# Designing a minibinder against a plant ASCH domain-containing protein

## The surface being covered

The binder covers a mixed surface on the target, an ASCH domain-containing protein from vascular plants (Tracheophyta). Helices supply most of it, with a strand edge and a few loops filling in. Greasy and aromatic side chains form the floor, while acidic and basic groups sit around them, so a binder here has to satisfy both grease and charge. The target sequence, possibly one domain of the protein, is: MADKKEVCLTMHQPWASLLVHGIKRIEGRSWSSSVRGRLWIHAAAKVPEPETIRELERFYTEVYAAQGIKDIKFPEFYPTSVLLGEKRKGCVNVVDCVKLEELVSREELPQSIRMEALSECCWLCEEPQKLVIPFQMRGWQGVYNLEKKIASAAVGGLKAVQGPGPVKFSGLGVSSKSPGKAIKNT

The binder is a 67-residue minibinder. Its N-terminal loop, first helix and long third helix make the contacts. The starting sequence is: MIKFEDFLSIFDDDEMKKNFKNYLKEYEEELKKSKGSGGSKEKQLIIIRIFAKVLPKKKAQDDDDKQ

Folding the sequences together gives this model.
Amino acid sequence: MADKKEVCLTMHQPWASLLVHGIKRIEGRSWSSSVRGRLWIHAAAKVPEPETIRELERFYTEVYAAQGIKDIKFPEFYPTSVLLGEKRKGCVNVVDCVKLEELVSREELPQSIRMEALSECCWLCEEPQKLVIPFQMRGWQGVYNLEKKIASAAVGGLKAVQGPGPVKFSGLGVSSKSPGKAIKNT
Amino acid sequence: MIKFEDFLSIFDDDEMKKNFKNYLKEYEEELKKSKGSGGSKEKQLIIIRIFAKVLPKKKAQDDDDKQ
Repeated sequence: MADKKEVCLTMHQPWASLLVHGIKRIEGRSWSSSVRGRLWIHAAAKVPEPETIRELERFYTEVYAAQGIKDIKFPEFYPTSVLLGEKRKGCVNVVDCVKLEELVSREELPQSIRMEALSECCWLCEEPQKLVIPFQMRGWQGVYNLEKKIASAAVGGLKAVQGPGPVKFSGLGVSSKSPGKAIKNT
Repeated sequence: MIKFEDFLSIFDDDEMKKNFKNYLKEYEEELKKSKGSGGSKEKQLIIIRIFAKVLPKKKAQDDDDKQ
């Protein structure tokens, strides 16, 4: 019953791997998206500078320290491939897209979550999964459709990932998706 | 366009807010130069770098230091 559209986002490393490993829980963009549900993550071919990796790993160390979690494990490497465009893919479940101020102004939210609100539009991501089966694939700009053959094969290769601090945004009251206000007129 | 003042709400501590503002001034030119909209991740890196300086944990630590 996979009649849902399978969409993909290409992200630079180290952000891509951090997201599919569940270390990064919010993806920041300058625009909102209507994407909800499974979002496939393709790692761009650009090789991240070692300094960028160090800065992000340090940042997430502080994010988790703010919630009392120490000694988090980062990915062993951040795969990229310019020639094939294929990266280790994974997916996350996008549960909502909210504005930065909706996160940072809410005192009841953990500081660690608010620290991840780094762009105007915050895509709230849960249930990271990573792919154990490599797929050769190019990346594209924006959110794009995966071919159904690729998506079907990739789903069979997913493995759940438990990040160091799993979050259910609905349990925090952040998912401000207008609760199905099927107002009678619709 | 990220409004950098929005990040101040993350901190409960007035000292951290003051330090964050001071570091924003240090990176002011880099933030202005990233006017290309493709620089969104570059702006995030600058903010992340400022967080690393403001938060109470030591940034320049050696692992063998505790040892």

Structures and outcomes alike are computed, not measured: each effect comes from comparing how a structure prediction model scores the interfaces. Each variant is built on the best design so far, the incumbent.

## Helix 1 and the start of helix 3

The first variant is D6A + K41R. On the binder's helix 1, D6 packs against the target's L100 but sits near the target's E101, acid beside acid. At the start of helix 3, K41 lies on the target's W15 and pairs with its E27. For binding to the target, D6A + K41R is predicted to be beneficial, and both substitutions are carried forward. A6 makes only light contact with L100, E101 and V104, while R41 keeps W15 and the E27 salt bridge, with K24 and R29 as like-charged neighbours. Removing the negative charge beside E101 probably helps, though the two changes are not separated.

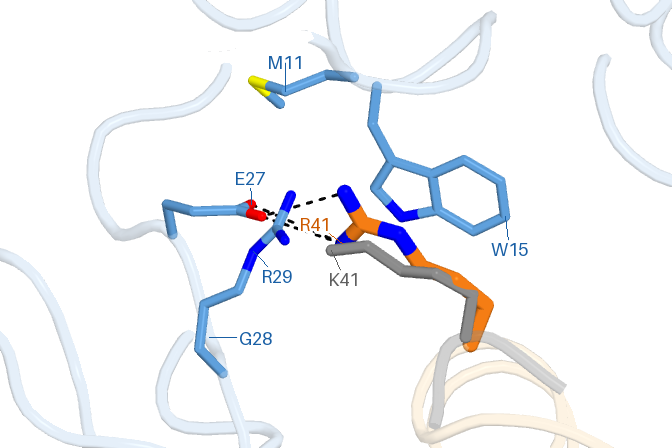
Close-up of K41R with the target's M11, W15, E27, G28 and R29; the old side chain is gray, the new one orange and the target's residues blue. These views use one predicted model apiece and draw its polar contacts as dashes; the description keeps to bonds found in a majority of the models.

Next comes S9T + L45M + P56A. S9, on helix 1, makes a side-chain H-bond to the backbone of the target's V104 and a backbone H-bond to R114. L45, on helix 3, packs on the target's W15 and T52, and P56, further along, has no steady target contact. The thing to know about S9T + L45M + P56A is that it is predicted to strengthen the interaction with the target, so all three join the incumbent. T9 keeps both H-bonds, A56 still touches nothing steadily, and M45 now also reaches E55 and L56. Methionine's longer, flexible side chain plausibly accounts for that wider contact, but the gain belongs to the set.

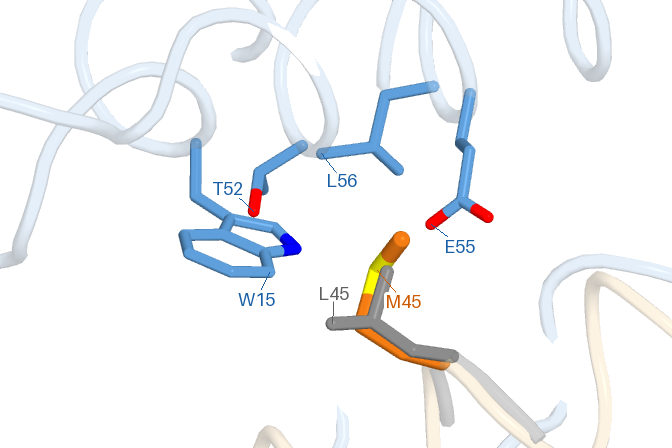
Close-up of L45M with the target's W15, T52, E55 and L56.

G38R + G39S changes the loop just before helix 3, where the two glycines only brush the target's R29, S30, S119 and E120. In the G38R + G39S variant, the interaction with the target is predicted to be preserved, about level with the incumbent, which stands. Neither R38 nor S39 finds a steady contact. The likely reading is that these side chains point to solvent and contribute little.

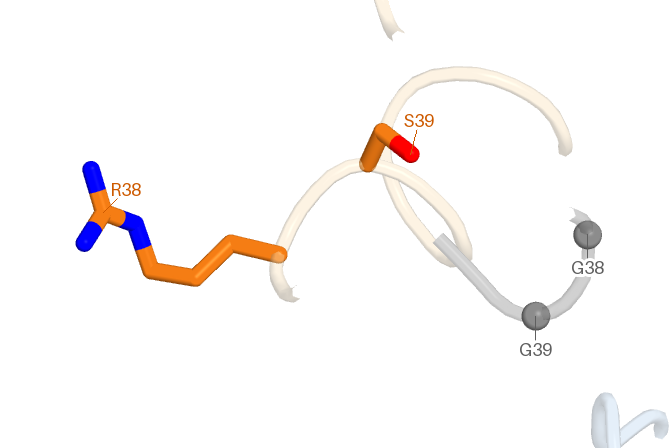
Close-up of G38R and G39S, with the old binder laid onto the new pose; no target residue is close enough to be drawn.

The A6E + R41A + F51L variant touches three places. A6 lightly contacts the target's L100, E101 and V104; R41 holds W15 and E27; F51, midway along helix 3, packs on the target's F59, M115 and L118. Carrying A6E + R41A + F51L, the binder is predicted to form an interaction with the target that is weaker than that of the incumbent, which stays. The pose changes: E6 and A41 have no steady contact, and L51 packs on E55 instead. Alanine cannot replace arginine's charge opposite E27, which may contribute, but no single substitution can be blamed.

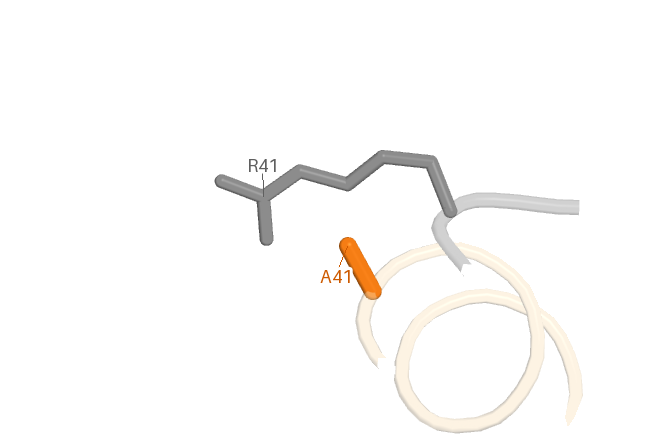
Close-up of R41A, with the old binder laid onto the new pose; no target residue is close enough to be drawn.

## The greasy face of helix 3

I47N + L55A works on two greasy residues of helix 3. I47 packs on the target's L118, and L55 packs on its E62 and M115. For binding to the target, I47N + L55A is predicted to be strongly detrimental, and the incumbent is unchanged. N47 loses L118, A55 keeps only E62, and the pose shifts, costing the backbone H-bonds from M1 to E120 and from I10 to Q111. A polar side chain and a much smaller one probably leave this greasy patch poorly filled.

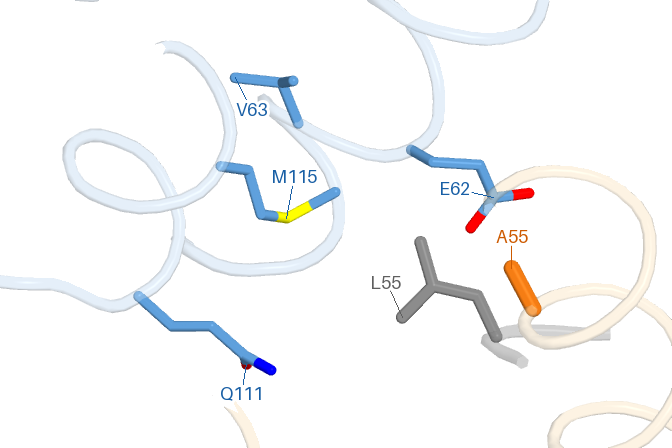
Close-up of L55A with the target's E62, V63, Q111 and M115.

I2F + T9S + R41W spreads across the N-terminal loop, helix 1 and helix 3. I2 packs on the target's E120, T9 makes its two H-bonds to V104 and R114, and R41 combines W15 packing with the E27 salt bridge. The thing to know about I2F + T9S + R41W is that it is predicted to weaken the interaction with the target; nothing is carried forward. F2 adds L100, S9 keeps both H-bonds, and W41 packs on H12 and W15. However, W41 has no positive charge to offer E27, a likely cost. Elsewhere the M1 backbone H-bond to E120, F11's packing on M115 and Q44's H-bond to S119 disappear.

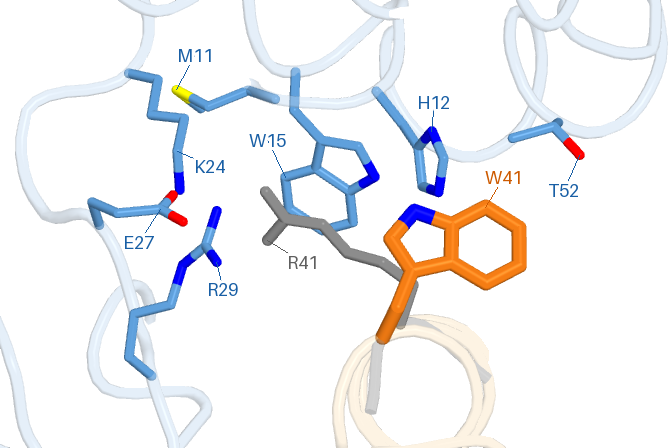
Close-up of R41W with the target's M11, H12, W15, K24, E27, R29 and T52.

G38H + Q44Y + I48W puts three rings into the binder. G38 barely meets the target. Q44, on helix 3, makes side-chain H-bonds to the backbone of G28 and to S119, and packs on L118. I48 packs on the target's F59 and L118. In the G38H + Q44Y + I48W variant, the interaction with the target is predicted to be greatly weakened, and the incumbent stands. The model settles on no reliable pose, so the new contacts cannot be read. Extra bulk at 44 and 48, both already in contact, may simply not fit.

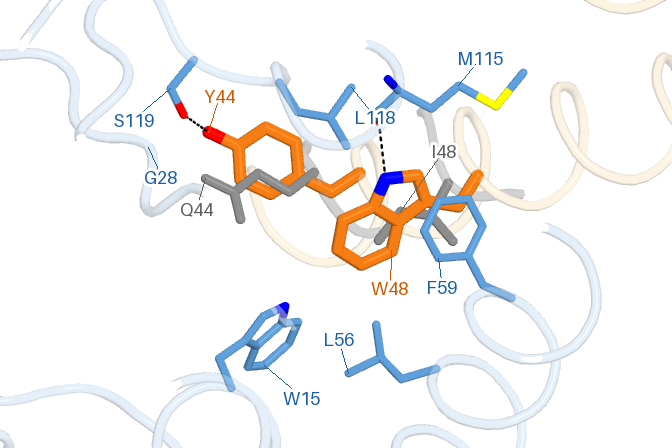
Close-up of Q44Y and I48W with the target's W15, G28, L56, F59, M115, L118 and S119.

The next set is G39A + R41E + L55I. G39 makes slight contact with the target's R29, S30 and S119, R41 is the W15 and E27 partner, and L55 packs on E62 and M115. Carrying G39A + R41E + L55I, the binder is predicted to form an interaction with the target that is far weaker than that of the incumbent, which is kept. Again the placement is too uncertain to give contacts. The plainest suspect is R41E, which sets an acid where a base had faced the acidic E27, though its companions are untested alone.

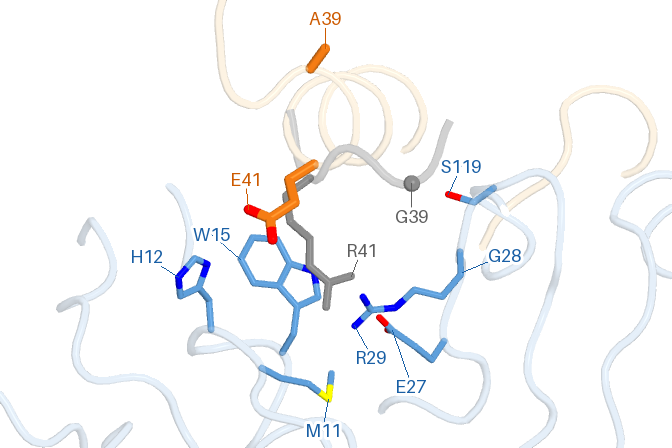
Close-up of G39A and R41E, with the variant laid onto the earlier design's pose, and the target's M11, H12, W15, E27, G28, R29 and S119.

M1H + K3F + R49I pairs two changes in the N-terminal loop with one on helix 3. M1 gives a backbone H-bond to the target's E120, K3 grazes E101, and R49 forms a salt bridge with E55. For binding to the target, M1H + K3F + R49I is predicted to be detrimental, so the incumbent remains. H1 and F3 have no steady contact, and I49 packs on F59 and M115 in a different pose. Isoleucine cannot answer E55's charge, which may be part of the loss.

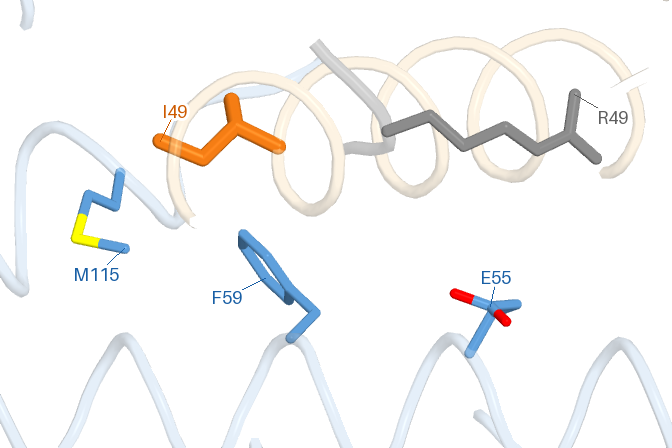
Close-up of R49I with the target's E55, F59 and M115.

## Helix 1 against the target's methionine and loop

I10L + F11Y + F51H surrounds the target's M115. I10 packs on V104, Q111, R114 and M115 and gives a backbone H-bond to Q111; F11, just after helix 1, packs on M115; F51 covers F59, M115 and L118. The thing to know about I10L + F11Y + F51H is that it is predicted to weaken the interaction with the target badly, and none of it is kept. No trustworthy pose emerges, so contacts are unknown. The more polar histidine is probably a poor replacement for phenylalanine in a greasy patch, but the other two changes may matter as well.

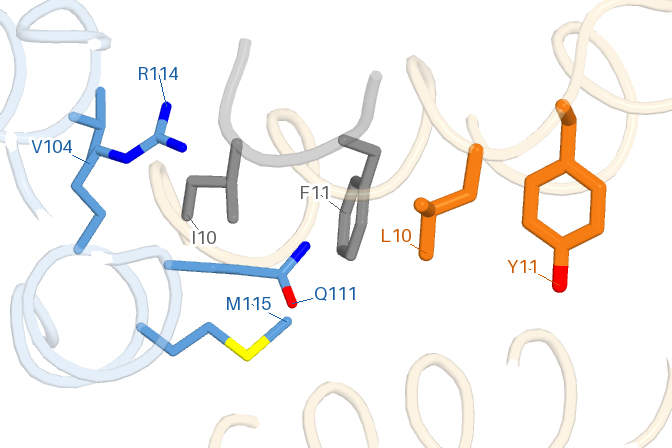
Close-up of I10L and F11Y, with the variant laid onto the earlier design's pose, and the target's V104, Q111, R114 and M115.

K3D + Q44M returns to two known positions: K3, which hardly meets E101, and Q44, with its H-bonds to G28 and S119 and its packing on L118. In the K3D + Q44M variant, the interaction with the target is predicted to be preserved, roughly equal to the incumbent, which stays. D3 has no steady contact. M44 gives up the H-bonds but keeps L118, perhaps because its side chain is long and greasy. R41 shifts too, trading its E27 salt bridge for an H-bond and packing with H12, while I2 gains L100.

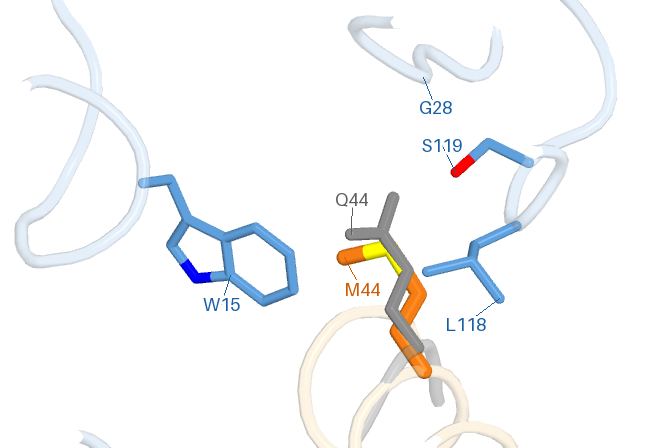
Close-up of Q44M with the target's W15, G28, L118 and S119.

F7A + F11H + Q44A trims or swaps three contact residues. F7, on helix 1, packs on the target's L100; F11 packs on M115; Q44 does its usual work at G28, L118 and S119. Carrying F7A + F11H + Q44A, the binder is predicted to form an interaction with the target that is far weaker than that of the incumbent, which is retained. The pose is different, A7 and A44 contact nothing steadily, and H11 instead H-bonds and packs with E51 and E55. The two alanines are probably too small to cover what they replace, and H11's new contacts do not make up for it.

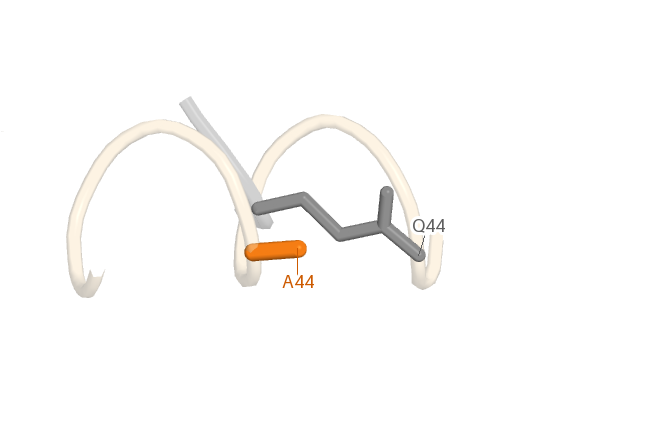
Close-up of Q44A, with the old binder laid onto the new pose; no target residue is close enough to be drawn.

K3R + R41K exchanges one basic residue for another at both sites. K3 lies near E101 with little contact, and R41 holds W15 and E27. For binding to the target, K3R + R41K is predicted to be highly detrimental, and the incumbent stands. The pose changes: R3 packs on E55 and R58 and forms a salt bridge with E55, while K41 loses its steady contacts. The contacts don't fully explain such a large drop, since the starting design's K41 did reach W15 and E27.

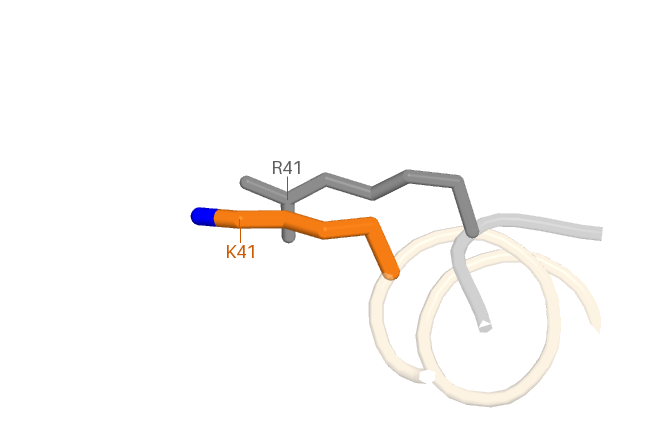
Close-up of R41K, with the old binder laid onto the new pose; no target residue is close enough to be drawn.

R41Q + I48E alters the charge at two helix 3 positions. R41 is the partner of W15 and E27, and I48 packs on the target's F59 and L118. The thing to know about R41Q + I48E is that it is predicted to weaken the interaction with the target severely, so neither is adopted. The model gives no dependable placement. A charged glutamate among greasy residues is a likely problem, and neutral glutamine cannot form R41's salt bridge.

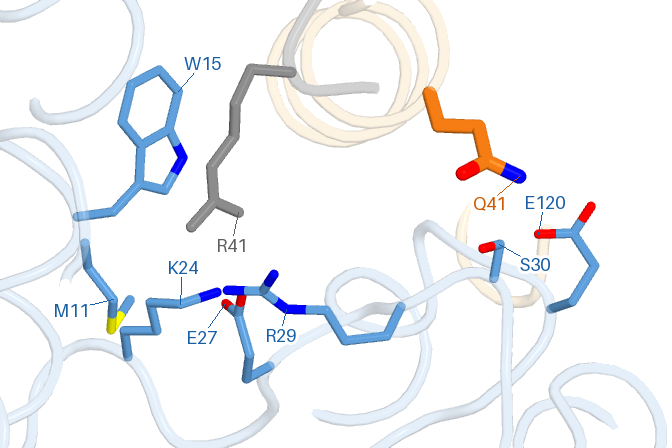
Close-up of R41Q, with the variant laid onto the earlier design's pose, and the target's M11, W15, K24, E27, R29, S30 and E120.

## The rim and the two ends of the interface

Q44S + R49Y changes one residue that H-bonds to G28 and S119 and another that forms a salt bridge with the target's E55. In the Q44S + R49Y variant, the interaction with the target is predicted to be weakened, and the incumbent holds. S44 still packs on L118 and H-bonds to its backbone, but Y49 only skims R58. I2 gains L100 and I48 gains L56, while I10's backbone H-bond to Q111 and F51's packing on L118 are lost. Losing the charge opposite E55 is a reasonable part of the explanation.

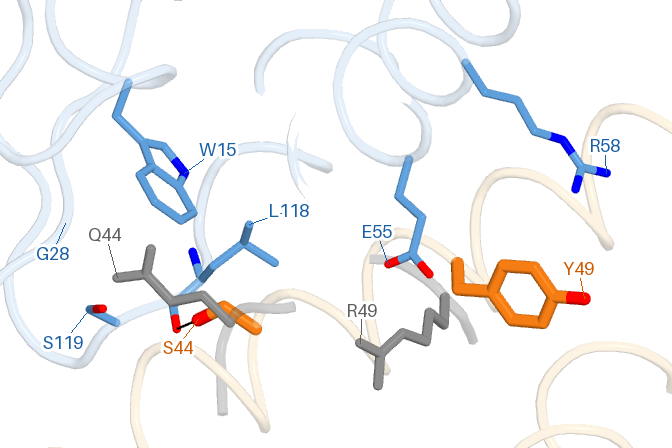
Close-up of Q44S and R49Y with the target's W15, G28, E55, R58, L118 and S119.

I10Y + Q44I follows. I10 packs on V104, Q111, R114 and M115, with its backbone H-bond to Q111, and Q44 has its familiar contacts. Carrying I10Y + Q44I, the binder is predicted to form an interaction with the target that about matches that of the incumbent, which is not replaced. Y10 keeps most of the packing and the backbone H-bond, and its side chain adds H-bonds to the backbone of R114 and A117. I44 touches L118 and S119 only lightly, and both M1's H-bond to E120 and R41's salt bridge with E27 are gone. Gains and losses may cancel.

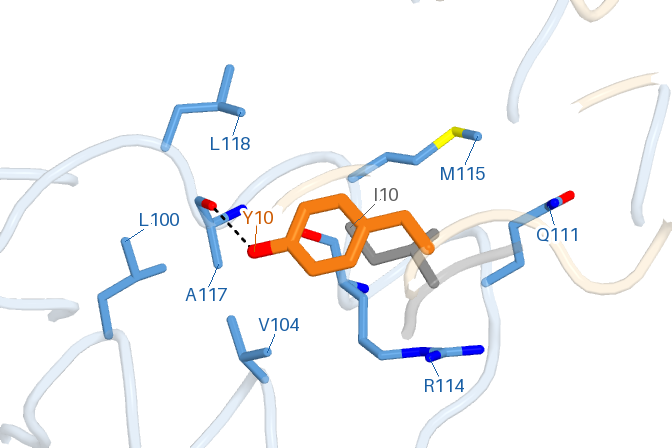
Close-up of I10Y with the target's L100, V104, Q111, R114, M115, A117 and L118.

K3I + F7H + S37N starts from K3, lightly placed near E101, F7, packed on L100, and S37, a loop residue brushing S30 and E120. For binding to the target, K3I + F7H + S37N is predicted to be detrimental, leaving the incumbent in place. I3 packs on L100, H7 keeps L100 and adds a side-chain H-bond to the backbone of A117, and N37 finds nothing steady. M1's H-bond to E120 and Q44's to S119 are lost. Those losses may outweigh the local gains, but the contacts don't settle it.

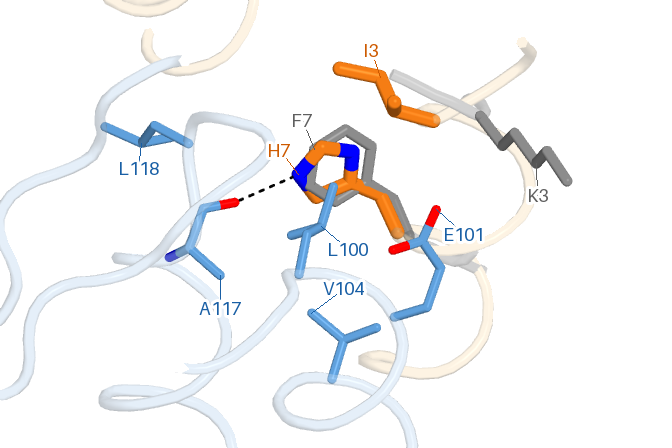
Close-up of K3I and F7H with the target's L100, E101, V104, A117 and L118.

M1Q + F7Y + K59R reaches both ends of the binder. M1 supplies a backbone H-bond to E120, F7 packs on L100, and K59, late in helix 3, has no steady target contact. The thing to know about M1Q + F7Y + K59R is that it is predicted to strengthen the interaction with the target, and all three substitutions enter the incumbent. Q1 keeps the backbone H-bond, Y7 packs on L100 and V104 and H-bonds to the backbone of A117, and R59 forms a salt bridge with E62. Tyrosine plausibly suits its site because it stays large and aromatic while adding a polar group. How much each change contributes is not resolved.

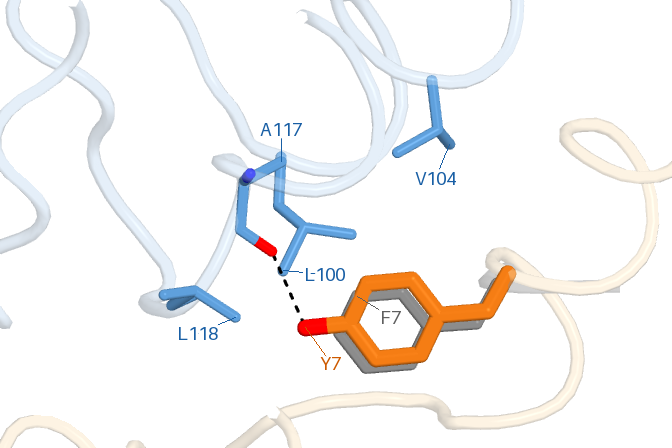
Close-up of F7Y with the target's L100, V104, A117 and L118.

This last variant is the overall best, predicted to bind far more strongly than the starting design. Its sequence is: QIKFEAYLTIFDDDEMKKNFKNYLKEYEEELKKSKGSGGSREKQMIIIRIFAKVLAKKRAQDDDDKQ

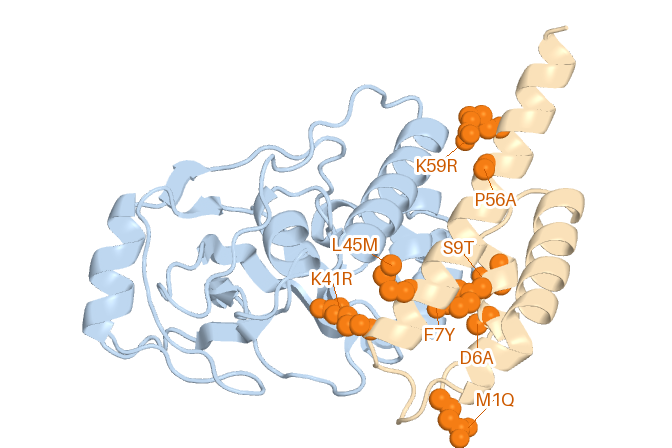
The whole final complex, with the target pale blue, the binder pale orange and the side chains that differ from the start shown as orange spheres.

## What this target wants from a binder

The predictions favor a greasy stripe along helix 3, edged with positive charge. I47, I48, F51 and L55 supply the stripe, against the target's L56, F59, M115 and L118. Polar, charged, shrunken or oversized replacements there all appear in losing variants, and so does the conservative L55I, always alongside other changes. M45 suits the neighbouring patch around W15 and L56.

The basic residues face acids: R41 meets E27, R49 meets E55 and R59 meets E62. Every replacement of R41 or R49 falls in a weaker variant, so keeping arginine is the safer choice. Still, two variants hold level while R41's salt bridge is lost in the model, so that bridge may not be indispensable.

On helix 1, position 7 favors a large aromatic that can also H-bond, and tyrosine fits best so far. Position 10 accepts isoleucine or, in company, tyrosine. Position 6 is best left without an acid near E101. T9's H-bonds are worth keeping, although serine makes them too.

Position 44 is more forgiving: glutamine, methionine and isoleucine all appear in designs that hold level, whereas alanine, serine and tyrosine appear in weaker ones. The loop glycines at 38 and 39 offer little to gain. Because nearly every substitution was tried in company, these are leanings to test one at a time, not rules.